Q: The target's sequence ends in a phenylalanine, an aromatic ring in a loop at the binding site. What is this protein, and what is meant to bind it?

A: It is a DUF4878 domain-containing protein from Cardiobacterium, possibly just one domain, and the binder is a nanobody. Structures and outcomes here are computed, not measured, with each sequence change judged by how a prediction model rates the interface.

Q: These are the sequences, each numbered straight along its chain, without antibody numbering.

Target: MKKHLFPLIAALAFPLAHAADSALDAARLFFEAVRDQQGAAAVAQLAIPADQRDAFQKMIDNGDITRIFAEHGGIERFSIDETGVKDTQHQLVRVTVHSKDGNSAPFGDILIIHTDDRGWLVDARSF

Starting nanobody: EVQLVESGGGVVQPGGSLRLSCVASRIIISSIKVAWYRQTPGNQRDWLATIGRFGVTDYADSVKGRFTVSRDNAKNTVYLQMNSLRPEDTALYYCRDENNGYWGQGTLVTVSS

Computed backbone of the complex, before any changes:
Amino acid sequence: MKKHLFPLIAALAFPLAHAADSALDAARLFFEAVRDQQGAAAVAQLAIPADQRDAFQKMIDNGDITRIFAEHGGIERFSIDETGVKDTQHQLVRVTVHSKDGNSAPFGDILIIHTDDRGWLVDARSF
Amino acid sequence: EVQLVESGGGVVQPGGSLRLSCVASRIIISSIKVAWYRQTPGNQRDWLATIGRFGVTDYADSVKGRFTVSRDNAKNTVYLQMNSLRPEDTALYYCRDENNGYWGQGTLVTVSS
């Protein structure tokens, strides 16, 4: 007998943080959190191996990613464009970084994946 | 064009260690995702490990815990530290620019007594 039947735990319904409803929303939330050095908000939108989550969060909190763009006065915003490459579980988006000195450069094509339990997430393996 | 050059291969006894280097030219190593592969004669190249632009790593189950990929941006180099080597790790090892599809020419690792 290998089945373990856990009793139903009667817990109060507790509203959870809303998962992103689209790949574009997930990408936007992630990159805004990166721009604003909000590591916890960024990793909430990120599919990343669990043993690397804290290090990635600290890298964002410490400004390690935003420092790459310090030469151009820092990050003004990211723009996210559809590439048309998608299916029901994956969407490839094109990200452009716009710096405060007016410089714009490709960040790259970033994979957004749909998960059963957390909705659309940025896939850290596409960096 | 982008060039990747592997080095550090050689002959080592079982249980030994080697560190491979992948030096990039004409591209900044931190701007690309780099992976290590290996190949034995008559077989396809097997993926081993990847390091992304922001340092996120991933490993094949066959090498997890024994191999570590890392990067030194100042030297424009990605490393593969190989510990607890076994005879079945004998292969030609390649690094690859995963964004642009460029391969190095490979470095030979032989694990034998």
């Amino acid at each position: 007998m290998k089945k373990h039947l856990f009793p139903l735990i009667a817990a109060l319904a507790f509203p959870l943080a809303h998962a992103a409803d689209s790949a574009l929303d997930a990408a936007r939330l992630f990159f805004e959190a990166v721009r604003d050095q909000q590591g916890a908000a960024a990793v909430a939108q990120l599919a990343i191996p669990a043993d690397q989550r804290d290090a990635f969060q600290k890298m964002i909190d410490n400004g390690d990613i935003t420092r790459i763009f310090a030469e151009h006065g820092g990050i003004e915003r990211f723009s996210i464009d559809e590439t048309g490459v998608k299916d029901t579980q994956h969407q490839l988006v094109r990200v452009t970084v716009h710096s405060k000195d007016g410089n714009s450069a490709p960040f790259g094509d970033i994979l957004i994946i749909h998960t059963d339990d957390r909705g659309w997430l940025v896939d850290a393996r596409s960096f | 064009e982008v060039q990747l050059v592997e080095s550090g291969g050689g002959v080592v006894q079982p249980g030994g260690s080697l560190r491979l280097s992948c030096v990039a030219s004409r591209i900044i190593i931190s701007s690309i995702k780099v992976a290590w592969y290996r190949q034995t004669p008559g077989n396809q190249r097997d993926w081993l490990a990847t390091i992304g632009r922001f340092g996120v790593t991933d490993y094949a189950d066959s090498v997890k815990g024994r191999f570590t990929v890392s990067r030194d941006n100042a030297k424009n180099t990605v490393y593969l530290q190989m510990n607890s080597l076994r005879p079945e790790d004998t292969a030609l090892y390649y690094c690859r620019d995963e964004n642009n599809g460029y391969w190095g020419q490979g470095t030979l690792v032989t694990v034998s007594s």

What does Ile28→Ser + Val56→Ile do to the nanobody?

A: Ile28, in CDR1, has no lasting contact, while Val56, in CDR2, rests against the target's Ile48, Phe56 and Ala124. The variant ranks higher and becomes the incumbent, the design to beat. Ile56 keeps those partners and adds target Gln52, and Ser28 stays clear. The extra carbon may improve the fit, though the binder's Arg53 and Phe54 lose some packing and neither substitution is isolated.

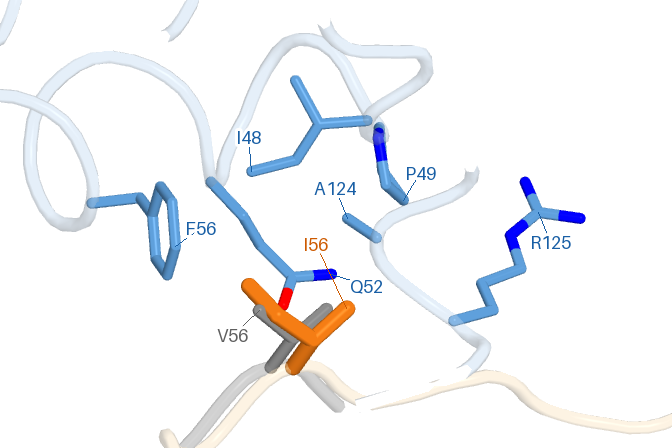
Val56→Ile near target Ile48, Gln52, Phe56 and Ala124, with the old side chain gray, the new one orange and target residues blue. Each close-up shows one of several predicted models, with close polar atoms joined by dashes; the discussion ignores those that don't recur across predictions.

Q: What about Gly52→Leu + Ile56→Leu + Thr57→Gln, all in CDR2?

A: Gly52 grazes the target's terminal Phe127, Ile56 has the contacts just described, and Thr57's backbone hydrogen-bonds to target Gln52. Predicted affinity falls. Gln57 keeps that bond, but Leu56 trades target Gln52 and Ala124 for Phe127. Leu52 presses on target Arg125, whose backbone loses a hydrogen bond from the binder's Lys33, so crowding is a possible cause.

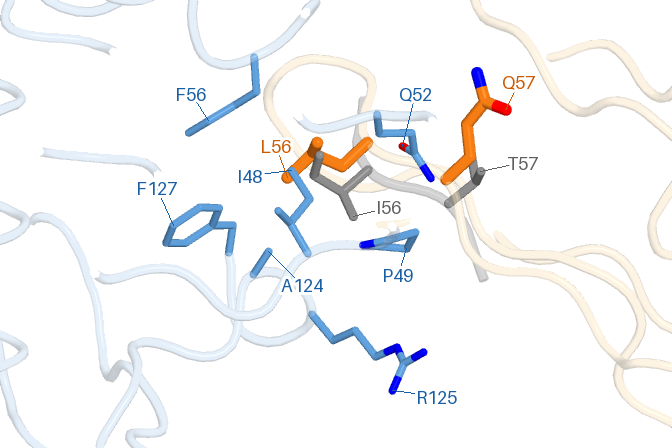
Ile56→Leu + Thr57→Gln near target Ile48, Gln52, Phe56 and Phe127.

Q: And Ser31→Lys + Lys33→Arg + Gly55→Trp?

A: In CDR1, Ser31 has no stable partner, while Lys33 bonds to target Arg125's backbone and lies against Phe127. Gly55, in CDR2, only brushes target Gln52. The combination is predicted to boost binding and is the new incumbent. Trp55 covers the target's helical Met59, Ile65 and Ile68, and the binder's Phe54 gains target Phe69. Lys31 finds no partner, and Arg33 keeps only the packing. Burying that hydrophobic patch under an indole is the likeliest benefit, though it is not tested alone.

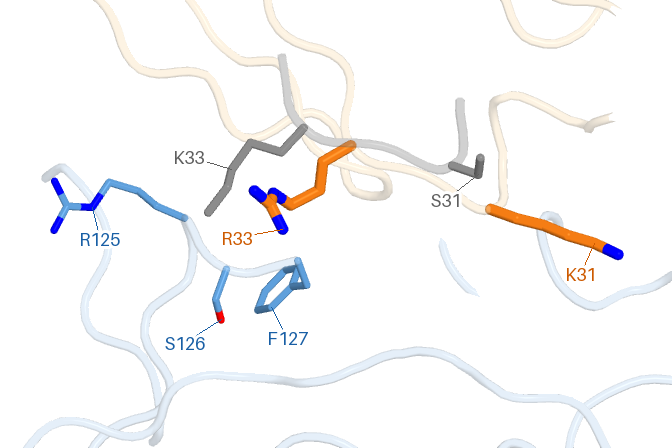
Lys33→Arg + Ser31→Lys, with target Arg125, Ser126 and Phe127.

Q: How does Ser30→Thr + Arg33→Gly + Asp58→Glu fare?

A: Ser30, in CDR1, skims target Ile68, and Arg33 leans on Phe127. Asp58, in CDR2, lies against target Arg125 and forms a salt bridge with it. Predicted affinity drops sharply, and no reliable pose emerges. Glycine has no side chain to offer the ring, and the longer glutamate may misplace the charge.

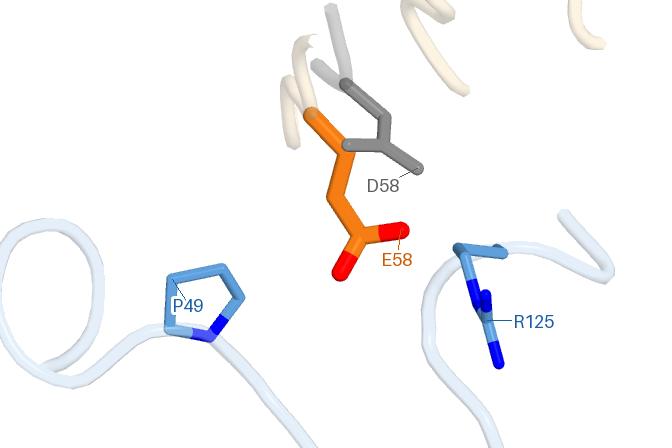
Asp58→Glu near target Pro49 and Arg125.

Q: Suppose it is Arg33→Gln + Thr57→Asn + Asp58→Glu.

A: The original residues meet target Phe127, Gln52 and Arg125, respectively. This variant ranks far lower, with its placement uncertain. Glu58 is shared with the previous variant, which casts suspicion on it without settling the matter.

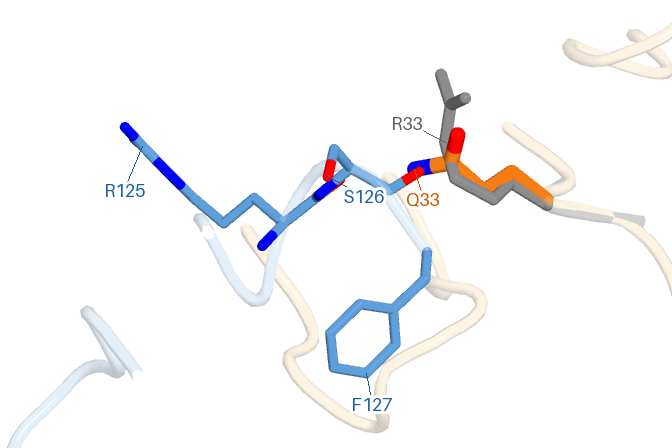
Arg33→Gln near target Arg125, Ser126 and Phe127, with the variant laid onto the incumbent's pose.

Q: What comes of Gly52→Thr + Thr57→Asn?

A: Gly52 lightly touches target Phe127, and Thr57 holds target Gln52 through its backbone. The pair is predicted to be harmful. Yet Thr52 settles against target Arg125 and Phe127, Asn57 bonds further to Gln52, and the binder's Arg33 and Arg53 gain bonds to the backbone at the target's tail. These contacts do not explain the loss.

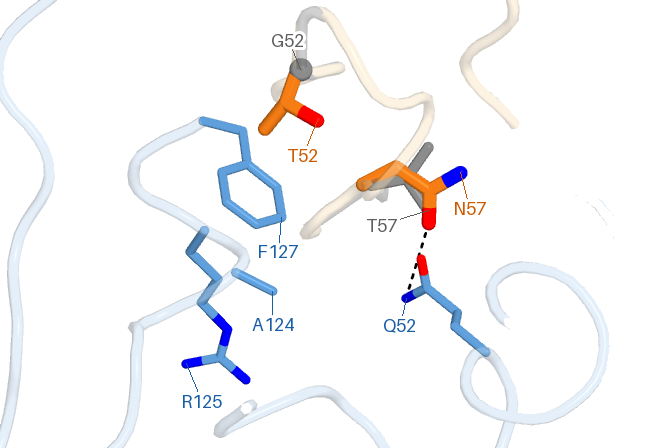
Gly52→Thr + Thr57→Asn near target Gln52, Arg125 and Phe127.

Q: What happens in CDR2 with Arg53→Tyr + Phe54→Arg + Trp55→Tyr?

A: Arg53 lies along the target's strand residue Phe107 and bonds to its backbone. Phe54 sits in a pocket of target Phe30, Phe56, Ile65, Ile68, Phe69, Phe107 and Phe127, with Trp55 on the adjoining Met59 patch. Predicted affinity decreases steeply, leaving no trustworthy pose. Burying arginine's charge among those oily side chains would probably be costly.

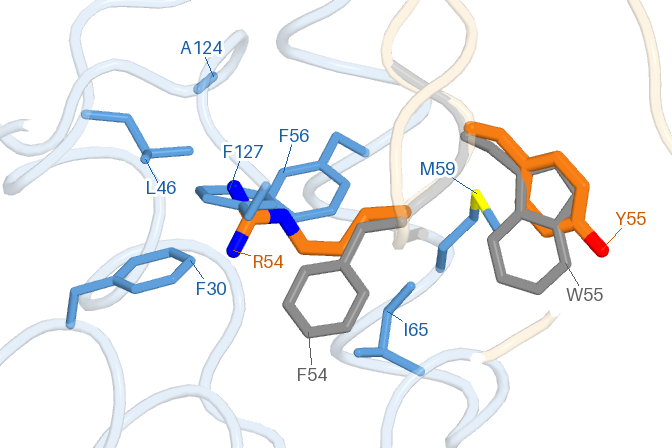
Phe54→Arg + Trp55→Tyr near target Phe30, Phe56, Met59 and Ile65, with the variant overlaid on the incumbent's pose.

Q: And Arg53→Leu + Phe54→Trp + Asp58→Thr?

A: These replace the bond to target Phe107, the ring in the pocket and the salt bridge to Arg125. The set is predicted to diminish binding greatly, and the model cannot place it with confidence. Tryptophan may be too large for the pocket, but the lost polar interactions could also be responsible.

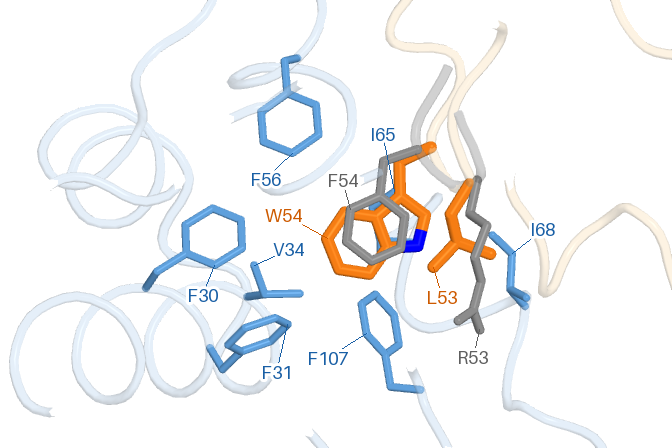
Phe54→Trp + Arg53→Leu among target Phe30, Phe56, Ile65 and Phe107.

Q: What is the prediction for Arg33→Asn + Thr57→Ser + Asp58→Ser?

A: In the incumbent, these positions engage target Phe127, Gln52 and Arg125. The variant ranks much lower. Ser57 keeps the backbone bond and adds another to Gln52, but Asn33 hardly reaches Phe127 and Ser58 only grazes Arg125. The missing salt bridge is a plausible cause.

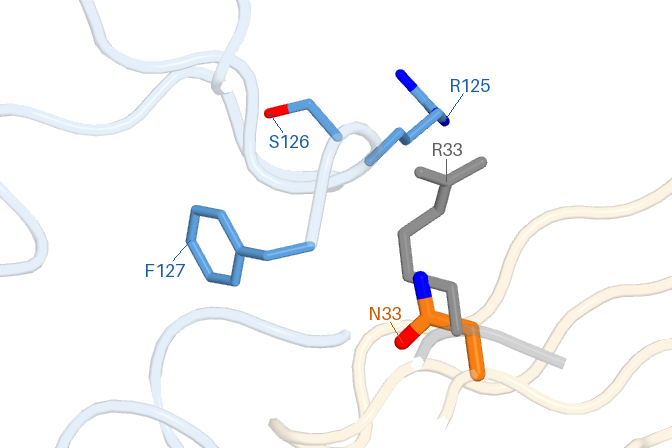
Arg33→Asn beside target Arg125, Ser126 and Phe127.

Q: How about Arg53→Met + Phe54→Ile + Trp55→Asp?

A: Arg53 holds target Phe107, Phe54 fills the pocket, and Trp55 covers target Met59, Ile65 and Ile68. Predicted affinity falls a long way, with no dependable pose. Isoleucine may underfill the pocket, and aspartate would bring a charge to a nonpolar surface.

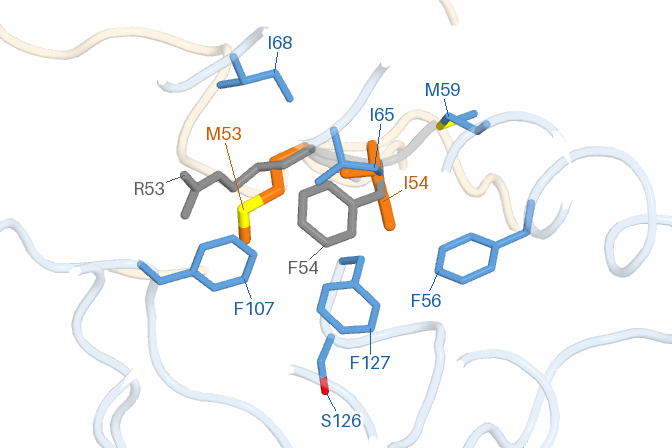
Phe54→Ile + Arg53→Met near target Phe56, Ile65, Phe107 and Phe127.

Q: And Gly52→Ile + Arg53→Met?

A: Gly52 sits just beside target Phe127, and Arg53 bonds to Phe107's backbone. Together the substitutions are predicted to be very harmful, and the pose is unresolved. Methionine can mimic arginine's greasy stem but not its hydrogen bonding, and isoleucine may not fit where glycine does.

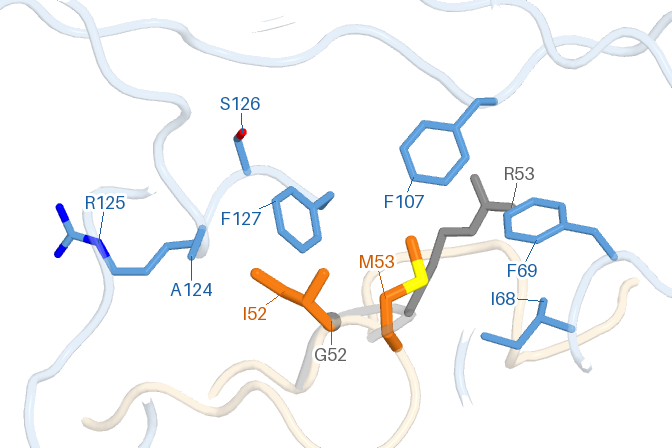
Arg53→Met + Gly52→Ile near target Phe107, Arg125 and Phe127, with the variant superimposed on the incumbent's pose.

Q: Where does Arg33→Tyr + Phe54→Lys + Trp55→Leu land?

A: Arg33 rests on target Phe127, while Phe54 and Trp55 occupy the pocket and its neighboring patch. The variant ranks far below the incumbent and has no convincing placement. Lysine, like arginine, would put a charge in the pocket, and leucine offers less surface than tryptophan.

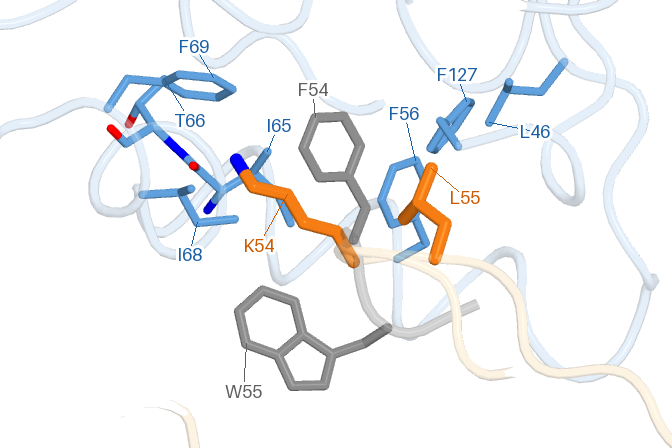
Phe54→Lys + Trp55→Leu near target Phe56, Ile65, Ile68 and Phe69, with the variant laid onto the incumbent's pose.

Q: What of Gly52→Leu + Thr57→Ser + Asp58→Gln?

A: Gly52 brushes target Phe127, Thr57 bonds to target Gln52, and Asp58 pairs with Arg125. A large decrease in predicted affinity follows, without a settled pose. Neutral glutamine cannot form the salt bridge, and leucine may again crowd the target's tail.

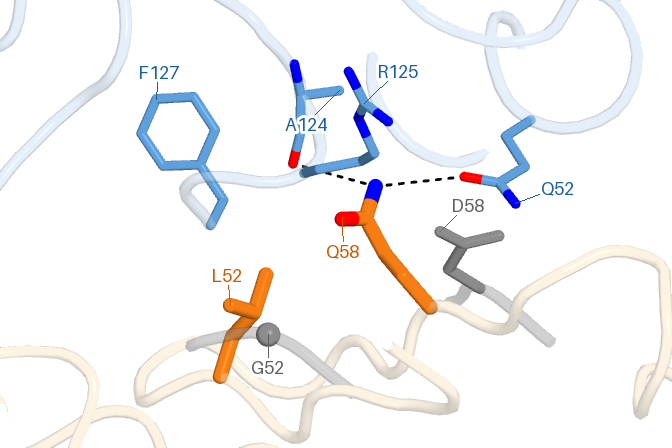
Asp58→Gln + Gly52→Leu near target Gln52, Arg125 and Phe127.

Q: How does Arg33→Asn + Glu98→Arg compare?

A: Arg33 contacts target Phe127, whereas Glu98, in CDR3, has no consistent partner. This one ranks lower. Arg98 also stays clear, and Asn33 only skims target Arg125, Ser126 and Phe127. Asparagine may be a poor fit here, though the charge reversal could act indirectly.

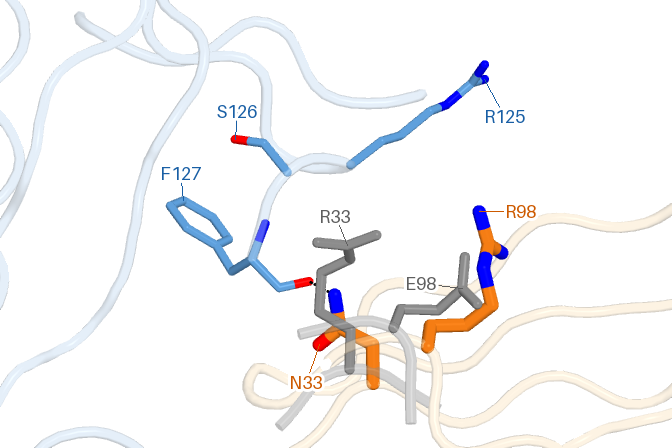
Arg33→Asn + Glu98→Arg, with target Arg125, Ser126 and Phe127.

Q: And Phe54→Tyr + Ile56→Asp?

A: Phe54 is in the pocket, and Ile56 nestles against target Ile48, Phe56 and Ala124. The pair is predicted to diminish binding severely, and no pose is credible. Both bring polar groups to hydrophobic surroundings, where shedding water probably goes unrewarded.

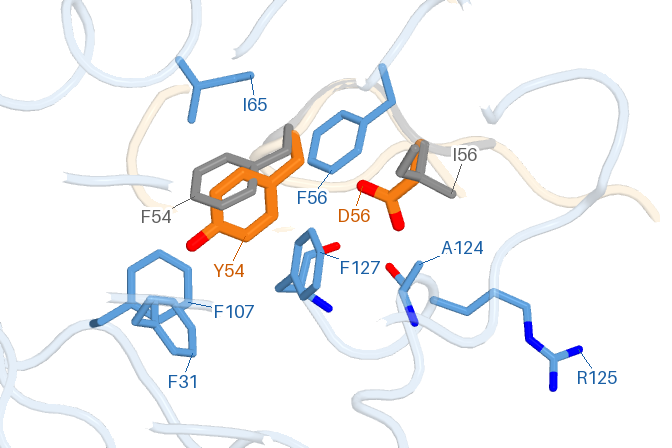
Phe54→Tyr + Ile56→Asp near target Phe56, Ile65, Phe107 and Ala124, with the variant overlaid on the incumbent's pose.

Q: What does Arg33→Asn + Asp58→Glu give?

A: Arg33 lies on target Phe127, and Asp58 pairs with Arg125. Predicted affinity falls heavily. Asn33 now packs against Phe127 and bonds to its backbone, while Glu58 touches Arg125 without forming the salt bridge. Since Asn33 costs less when paired with Arg98, Glu58 is the likelier problem, suggesting that the acid's length matters as well as its charge.

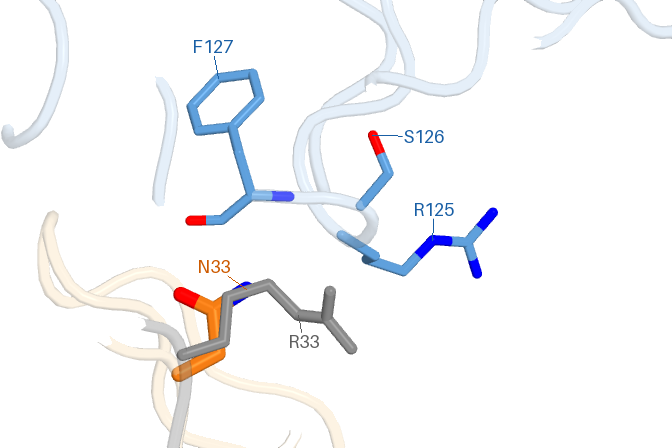
Arg33→Asn next to target Arg125, Ser126 and Phe127.

Q: What about Arg33→Gln + Ile56→Val + Asn100→Lys?

A: Arg33 meets target Phe127, Ile56 meets target Ile48, Phe56 and Ala124, and Asn100, in CDR3, has no regular contact. The combination is predicted to be helpful and takes over as incumbent. Val56 keeps the same partners, and Lys100 gains none. Gln33 stays on Phe127 and restores the bond to target Arg125's backbone, while the binder's Arg53 gains packing and a backbone-to-backbone bond with Phe127. A better grip on the tail may explain the gain. It also suggests that Gln33's earlier poor showing came from its companions, Asn57 and Glu58.

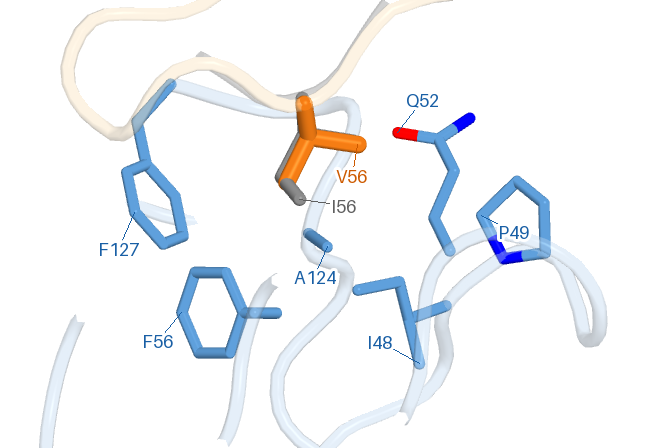
Ile56→Val near target Ile48, Phe56 and Ala124.

Q: And Phe54→Leu + Thr57→Gln + Asp58→Trp?

A: Phe54's pocket now includes target Val34, Thr57 bonds to target Gln52, and Asp58 pairs with Arg125. The variant ranks far lower and cannot be placed reliably. Leucine probably fills the aromatic pocket less well, and tryptophan gives up the salt bridge.

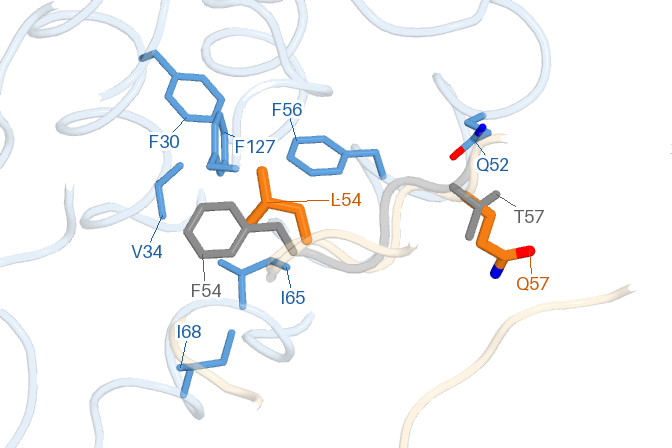
Phe54→Leu + Thr57→Gln near target Phe30, Val34, Gln52 and Phe56, with the variant superimposed on the incumbent's pose.

Q: Which design is best overall?

A: The incumbent carrying Ile28→Ser + Ser31→Lys + Lys33→Gln + Gly55→Trp + Asn100→Lys, with position 56 back at valine. It ranks far higher than the start, and its predicted interface is confident.

Final nanobody: EVQLVESGGGVVQPGGSLRLSCVASRISISKIQVAWYRQTPGNQRDWLATIGRFWVTDYADSVKGRFTVSRDNAKNTVYLQMNSLRPEDTALYYCRDENKGYWGQGTLVTVSS

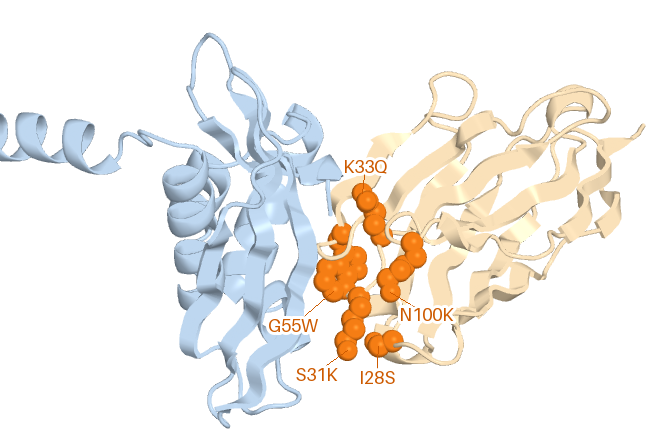
The final complex, with the target pale blue, the binder pale orange and side chains that differ from the start as orange spheres.

Q: What does this target want from a binder?

A: The predictions favor a hydrophobic CDR2 flanked by well-placed polar groups. The binder's Phe54 fills the aromatic pocket, Trp55 covers target Met59, Ile65 and Ile68, and valine or isoleucine at 56 meets target Ile48, Phe56 and Ala124. Around them, Arg53 holds target Phe107 and Phe127, Thr57's backbone bonds to target Gln52, and Asp58 pairs with Arg125. In CDR1, Gln33 suits the target's tail, where lysine and arginine also serve. The substitutions at 28, 31 and 100 make no steady contact, so their value is unclear.

The predictions disfavor charges at binder positions 54 to 56, any side chain tried at 52, and the replacements tried for Arg53, Phe54, Trp55, Thr57 and Asp58, even ones as similar as glutamate for aspartate. Because the substitutions always come in groups, each of these preferences remains an inference.